# Substitutions in a minibinder against a PAAR domain-containing protein

Target, a PAAR domain-containing protein from Comamonadaceae: MRDADNRRVVRLGDPTDHHGNVITALDFIVQGIAVAAEDCMTWFPKCKGSFRILTLRVGRKHMGKTIAYEGDLTECGARLISTLRA

Starting binder, 83 residues: SFIAEAEEFLGGSTEMENLEQNFKELESLVKKYGLSKRFKLRLESAIGLYEVAKGNPILEKAAKASMKGLKEALKEEMEARED

The predicted pose of the binder on its target:
């Protein structure tokens, strides 16, 4: 699943570029892994903190939450990285 | 060869009791074959999550999912090297 700009959907367990990971997700499954959206949480072991996903653009929604795609940011400025296969 | 070792790894389990061994095998593949910077970042992040996940059902679910995602990323590494 990709958005209109060909960005891959972000899912549970996907990393950030600051060594964080997505730790919560919606009940929507893509290729066996739950999809992340705005306000889902990431966890950063180094700072022992969690940060919400912020979606950069208006896009597809599930249950009122905008689906997260690769390149979207967290509250701390980390970028999400998708593990979805091309 | 990288392809043969990667295929053997992909056949393994993503359950919590297997994740430590899985990470050791992936680290070995990175060291031996020099996988991409993108893959190395994914691996480091997954290890960090695994190290704090034990006993927390939310984090364990995320850790197992991160391993599934790493297997998908490893397949991309394999595709980049196939003729």
């Amino acid at each position: 699943m990709r958005d209109a700009d060909n960005r891959r959907v972000v899912r549970l367990g996907d990393p950030t570029d600051h060594h964080g990971n997505v730790i919560t997700a919606l009940d929507f499954i893509v290729q066996g892994i739950a999809v992340a959206a705005e306000d889902c949480m990431t966890w950063f072991p180094k700072c022992k903190g969690s940060f919400r996903i912020l979606t950069l653009r208006v896009g597809r929604k599930h249950m009122g939450k905008t689906i997260a795609y690769e390149g979207d940011l967290t509250e701390c400025g980390a970028r999400l990285i998708s593990t979805l296969r091309a | 060869s990288f392809i043969a070792e990667a295929e053997e790894f992909l056949g393994g389990s993503t359950e919590m009791e297997n994740l430590e061994q899985n990470f050791k095998e992936l680290e070995s593949l990175v060291k031996k074959y020099g996988l991409s910077k993108r893959f190395k970042l994914r691996l480091e992040s997954a290890i960090g999550l695994y190290e704090v996940a034990k006993g927390n059902p939310i984090l364990e679910k995320a850790a197992k999912a991160s391993m599934k995602g790493l297997k998908e990323a490893l397949k991309e590494e394999m595709e980049a090297r196939e003729d």

Binder helices 3 and 4 lay across the target's strands and loops. The site offered nonpolar side chains, including target L12, P15, I23 and I81, along with charged ones such as R8, R11, E70 and R85. All structures and binding effects here were predicted, and experiments might show otherwise.

Each variant was made from the best binder so far, called the baseline, and compared with it. Substitutions were carried forward only where stated.

## K75V

Binder K75, in helix 4, rested against target R85 despite their shared positive charge. The variant likely tied with the baseline on predicted binding. Valine still touched R85, while binder E76 lost its packing there, which may have offset any relief from repulsion.

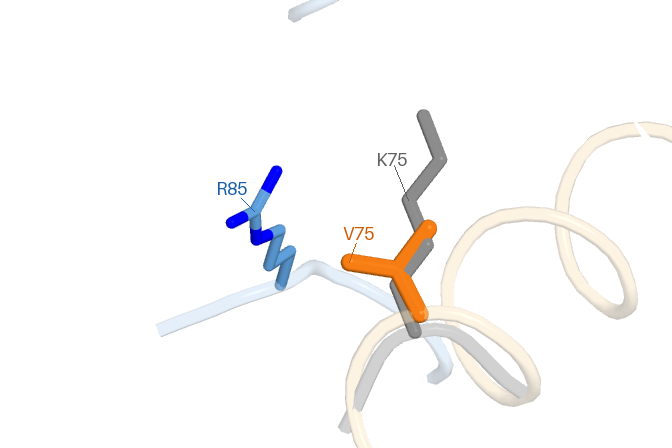
K75V beside target R85, with the old side chain gray, the new one orange and the target blue. Dashes in these pictures mark polar contacts in a single prediction; the text counts only contacts that most of the models share.

## R42M

Binder R42, in helix 3, touched target P15 and T83, hydrogen-bonded to the S82 backbone and sat near the positive R8. Incorporating R42M was predicted to boost affinity, and it entered the baseline. Methionine gave up the hydrogen bond but packed against target I81 as well as P15 and T83. A neutral, flexible chain probably suited this largely nonpolar patch while avoiding repulsion from R8.

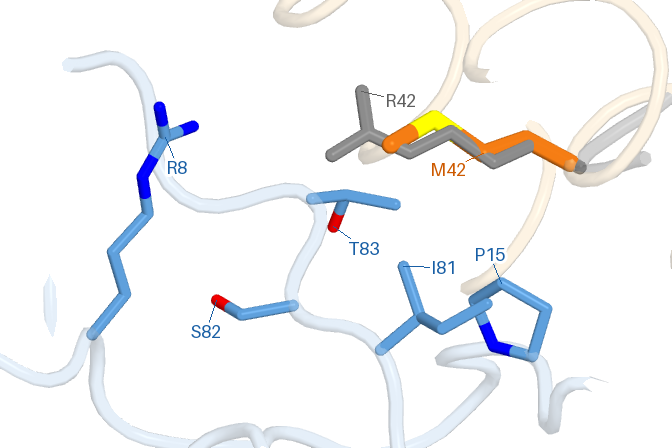
R42M among target R8, P15, I81, S82 and T83.

## E44D and A46K

Binder E44 lay against target H19, and binder A46 grazed target N21. Given these substitutions, binding was expected to diminish. The shorter aspartate scarcely reached H19, lysine only brushed target G13, P15 and N21, and binder S45 lost its packing on P15. Looser contact along helix 3 was a plausible cause, though either substitution could have been responsible.

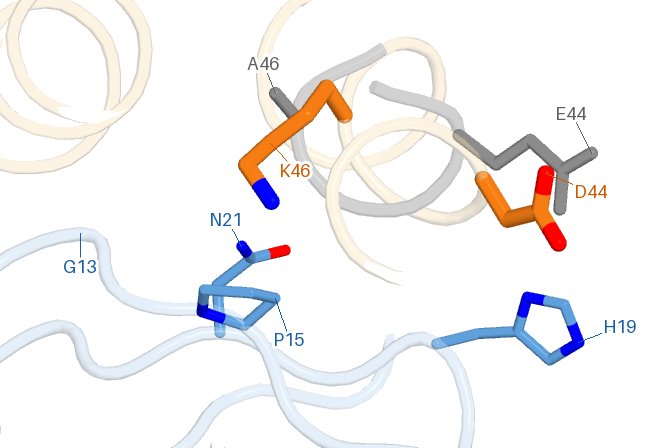
E44D and A46K with target G13, P15, H19 and N21.

## V52S and K75V

Binder V52 contacted target P45, and binder K75 still lay against target R85. The variant's modelled grip tightened, and both substitutions were kept. Serine packed against target W43 and hydrogen-bonded to it, while V75 maintained the R85 contact. Because K75V alone had tied on an earlier baseline, the new serine interaction seemed the likelier source of the gain.

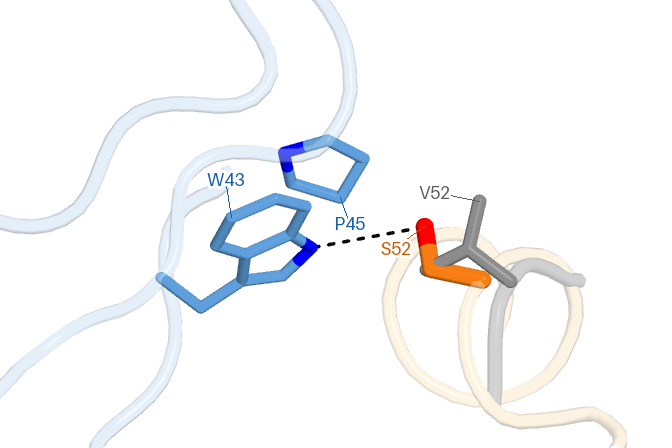
V52S beside target W43 and P45.

## A46T and A62L

Binder A46 had only marginal contact with target N21, whereas binder A62 nestled against target L12 and I23. The variant performed far worse than the baseline in prediction. It could not be placed reliably on the target, leaving no contacts to interpret. Leucine may have overfilled the space at 62, but an effect of threonine could not be excluded.

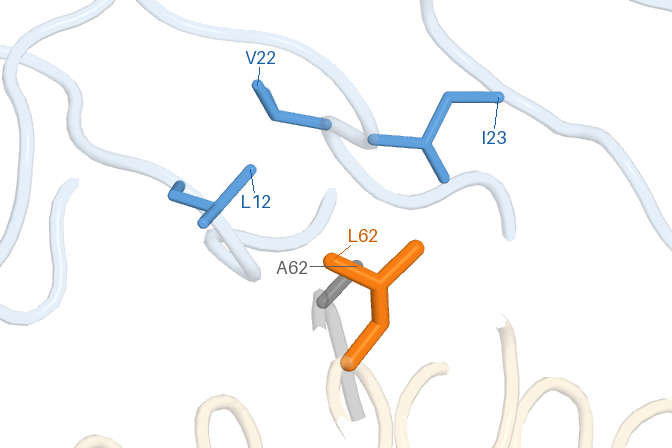
A62L with target L12, V22 and I23.

## R38K and M42R

Binder R38, although near target R8, formed a salt bridge with target E70 and a hydrogen bond to the S82 backbone. Binder M42 lay on target P15 and T83. Against the baseline, the pair likely lost heavily on predicted binding. K38 made neither of arginine's bonds, and R42 regained its own bond to S82. Both placed positive charge near R8, so the variant probably undid the methionine's benefit while also losing an anchor.

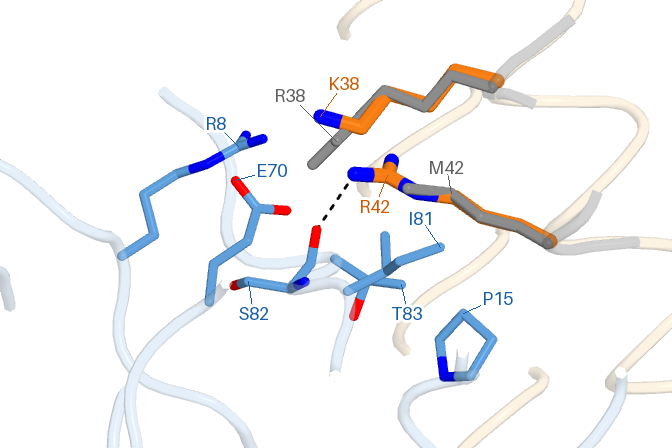
R38K and M42R among target R8, P15, E70, I81, S82 and T83.

## S52Y and E72T

Binder S52 hydrogen-bonded to target W43. Binder E72 formed a salt bridge with target R11 and hydrogen bonds to Q31 and the R85 backbone. Incorporating both substitutions sharply reduced computed affinity. Tyrosine lay on target P45 and K48 instead of W43, and threonine merely packed against R85. Losing polar bonds at both sites presumably outweighed a new hydrogen bond from binder E44 to target H19.

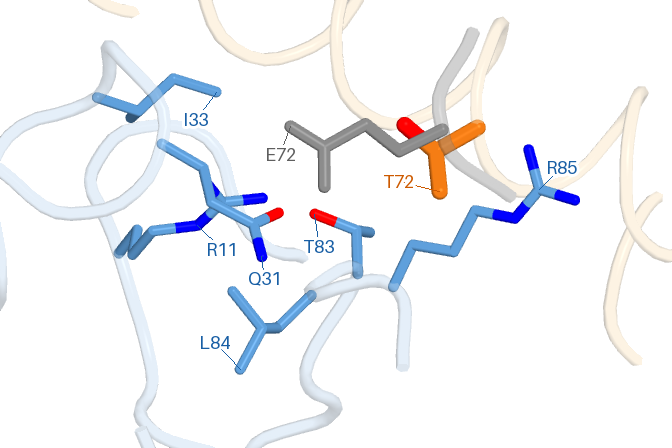
E72T with nearby target residues, including R11, Q31 and R85.

## S45H and A73L

Binder S45 sat against target P15 and H19, and binder A73 just reached target T83. With these substitutions, much weaker binding was expected. Histidine added hydrogen bonds to the backbone of target T16 and H19, and leucine packed on T83. However, binder E44 and S52 lost their packing, and binder E72 lost its backbone hydrogen bond. The larger side chains may have gained local contacts by unseating the wider interface.

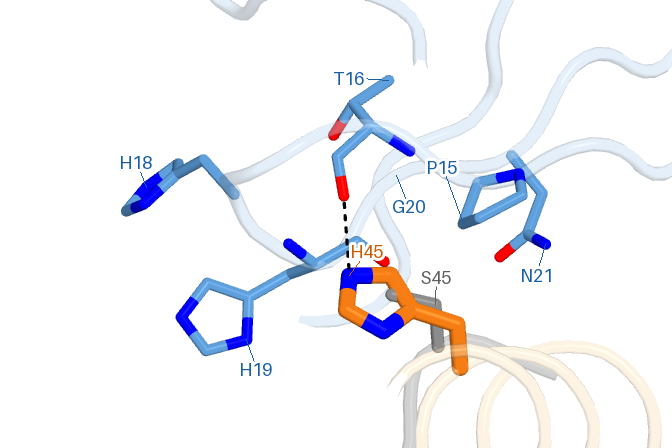
S45H among target P15, T16, H18, H19, G20 and N21.

## R38I

Binder R38 linked target E70 and the S82 backbone. With isoleucine there, the predicted grip loosened. I38 packed on target I81 and removed a positive charge near R8, but this apparently did not repay the lost salt bridge and hydrogen bond.

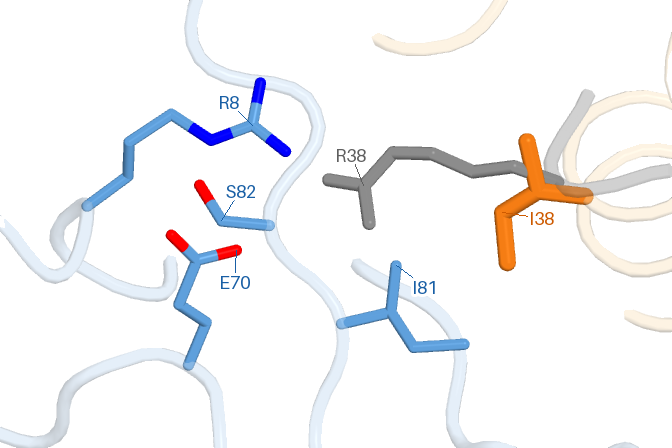
R38I with target R8, E70, I81 and S82.

## R38K and S52V

Binder R38 bonded to target E70 and S82, and binder S52 to target W43. In the model, this variant fared far worse than the baseline. Lysine retained the E70 salt bridge this time and touched I81, but missed the S82 backbone. Valine hardly met W43, and binder L59 also lost its packing on that ring. Both sites probably contributed, since each gave up a hydrogen bond.

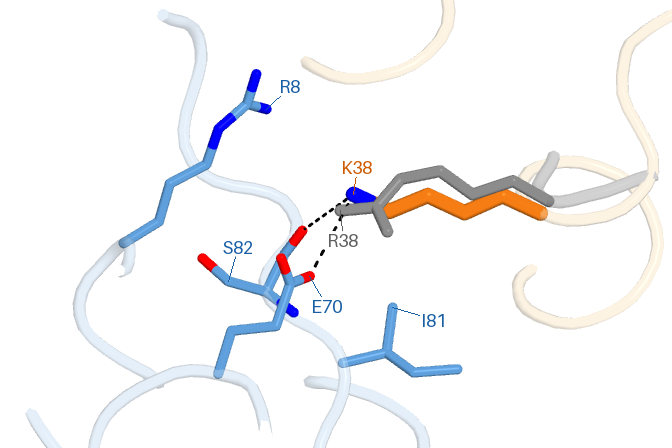
R38K with target R8, E70, I81 and S82.

## E72V

Binder E72 engaged target R11, Q31 and the R85 backbone. E72V likely lost to the baseline on predicted binding. Valine rested on R85 but could not replace the polar bonds, and binder L41, S45 and V75 each shed a packing contact. This suggested that an acidic group at 72 helped seat both helices.

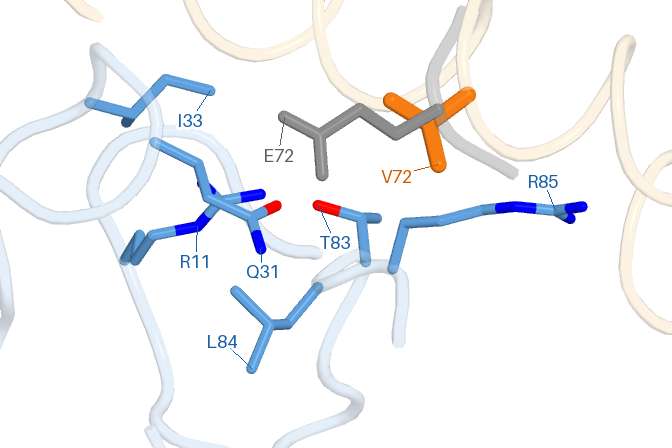
E72V with nearby target residues, including R11, Q31 and R85.

## L41E and A62V

Binder L41 packed against target D17 and I81, and binder A62 against target L12 and I23. Given the pair, the model expected greatly diminished binding. Glutamate made little contact with D17 or I81, possibly because the acidic D17 repelled it. Valine kept alanine's partners, but binder K61 lost its packing on target L12, as did binder S52 and L59 on target W43. Charge at 41, bulk at 62 or both could have been at fault.

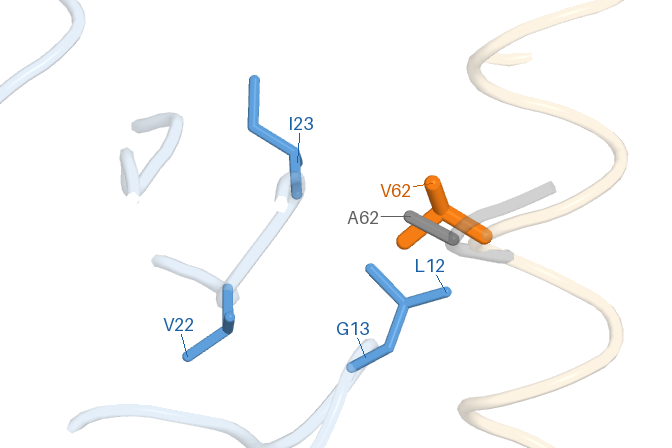
A62V among target L12, G13, V22 and I23.

## L10M

Binder L10, in helix 1, had no consistent contact with the target. The variant's computed grip neither tightened nor loosened. Methionine also stayed off the interface, consistent with a conservative exchange having little effect.

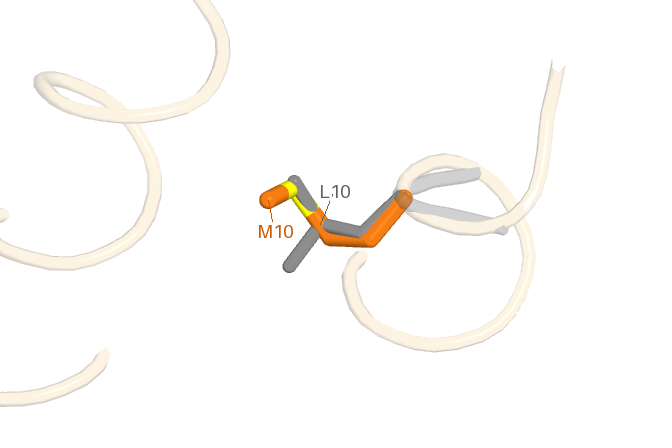
L10M, with no target residue close enough to show.

## V75W

Binder V75 leaned on target R85. The variant was predicted to perform on par with the baseline. Tryptophan touched the same residue and found no further partner. Together with the K75V tie, this suggested a position tolerant of both size and charge.

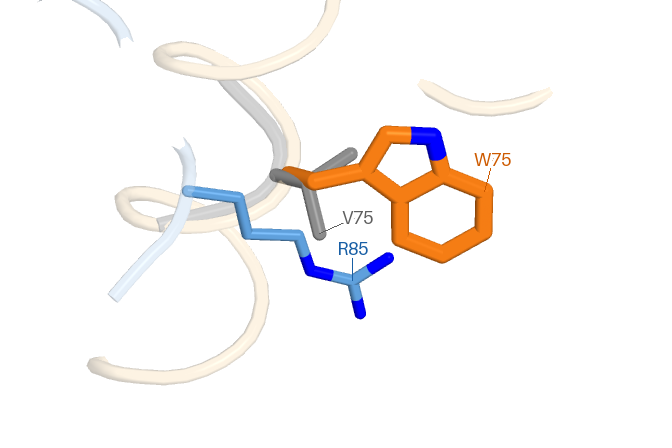
V75W beside target R85.

## R38K and S45R

Binder R38 held target E70 and S82, while binder S45 fitted against target P15 and H19. The variant likely trailed the baseline by a wide margin in predicted binding. No dependable bound arrangement emerged. Arginine may have been too large at 45, as suspected for histidine, although R38K had also appeared in other large losses.

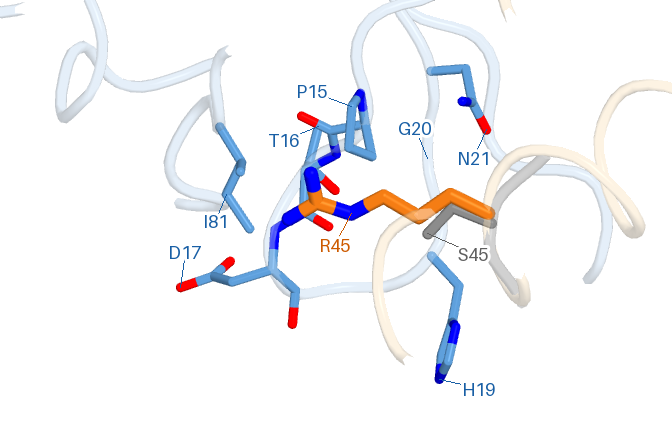
S45R overlaid on the earlier design's pose, near target residues including P15, H19 and N21.

## K64I and D83S

Neither binder K64, in helix 4, nor the binder's terminal D83 made lasting contact with the target. Incorporating both substitutions raised predicted affinity, and the variant became the baseline. The new residues formed no stable target contacts either, so the contacts did not explain the gain.

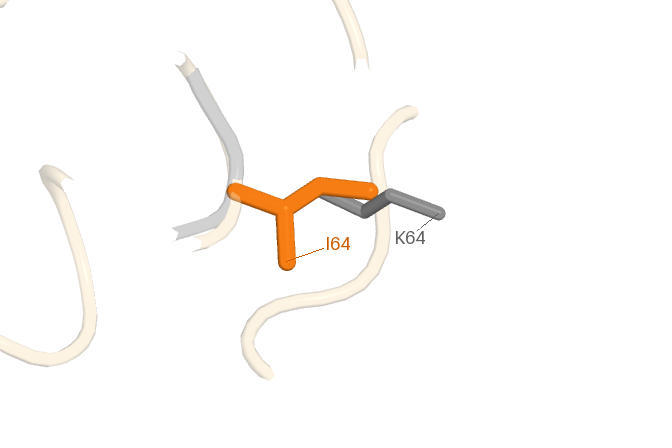
K64I, with no target residue close enough to show.

## E72D

Binder E72 still paired with target R11 and hydrogen-bonded to Q31 and the R85 backbone. Given E72D, binding was expected to improve, and the substitution was kept. Aspartate preserved the R11 salt bridge without either hydrogen bond. Considering the valine and threonine variants too, negative charge appeared to be the important feature, and the shorter chain may have held it in place with less loss of flexibility.

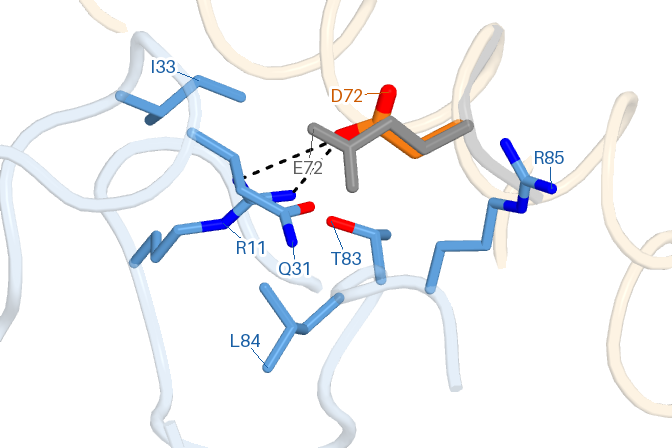
E72D with nearby target residues, including R11, Q31 and R85.

## Final design: R42M, V52S, K64I, E72D, V75 from K75V, and D83S

The best design overall: SFIAEAEEFLGGSTEMENLEQNFKELESLVKKYGLSKRFKLMLESAIGLYESAKGNPILEKAAIASMKGLKDALVEEMEARES

It was predicted to bind far better than the starting binder, and its interface was modelled with confidence.

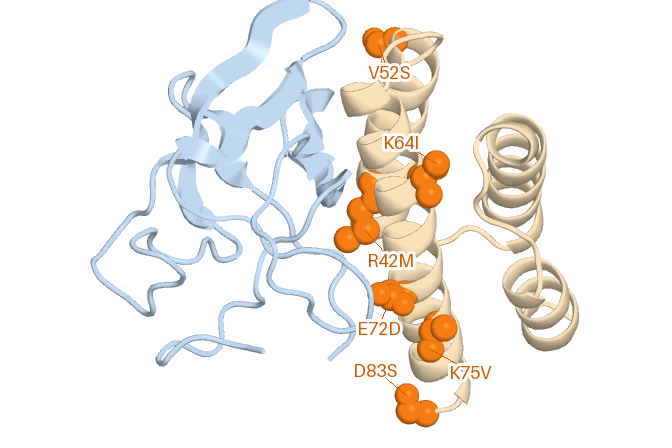
The final complex, with the target pale blue, the binder pale orange and side chains that differ from the start as orange spheres.

## What the predictions favored

On binder helix 3, the predictions favored arginine at 38, reaching both target E70 and the S82 backbone. Beside it, nonpolar leucine at 41 and methionine at 42 covered target I81, P15 and T83. Small polar residues appeared to suit 45 and 52: in the final design, binder S45 hydrogen-bonded to target N21 and the G20 backbone, and binder S52 to target W43.

On helix 4, they favored alanine at 62 against target I23 and an acid at 72, preferably aspartate, facing target R11. Binder E76 and E79 formed salt bridges with target R8 and R85 but were never varied. Position 75 was permissive.

The clearest things to avoid were positive charge at 42 and nonpolar replacements for the salt bridges at 38 and 72. Lysine at 38, an acid at 41 and larger side chains at 45, 46, 52 or 62 also accompanied weaker predicted binding, though only in paired substitutions.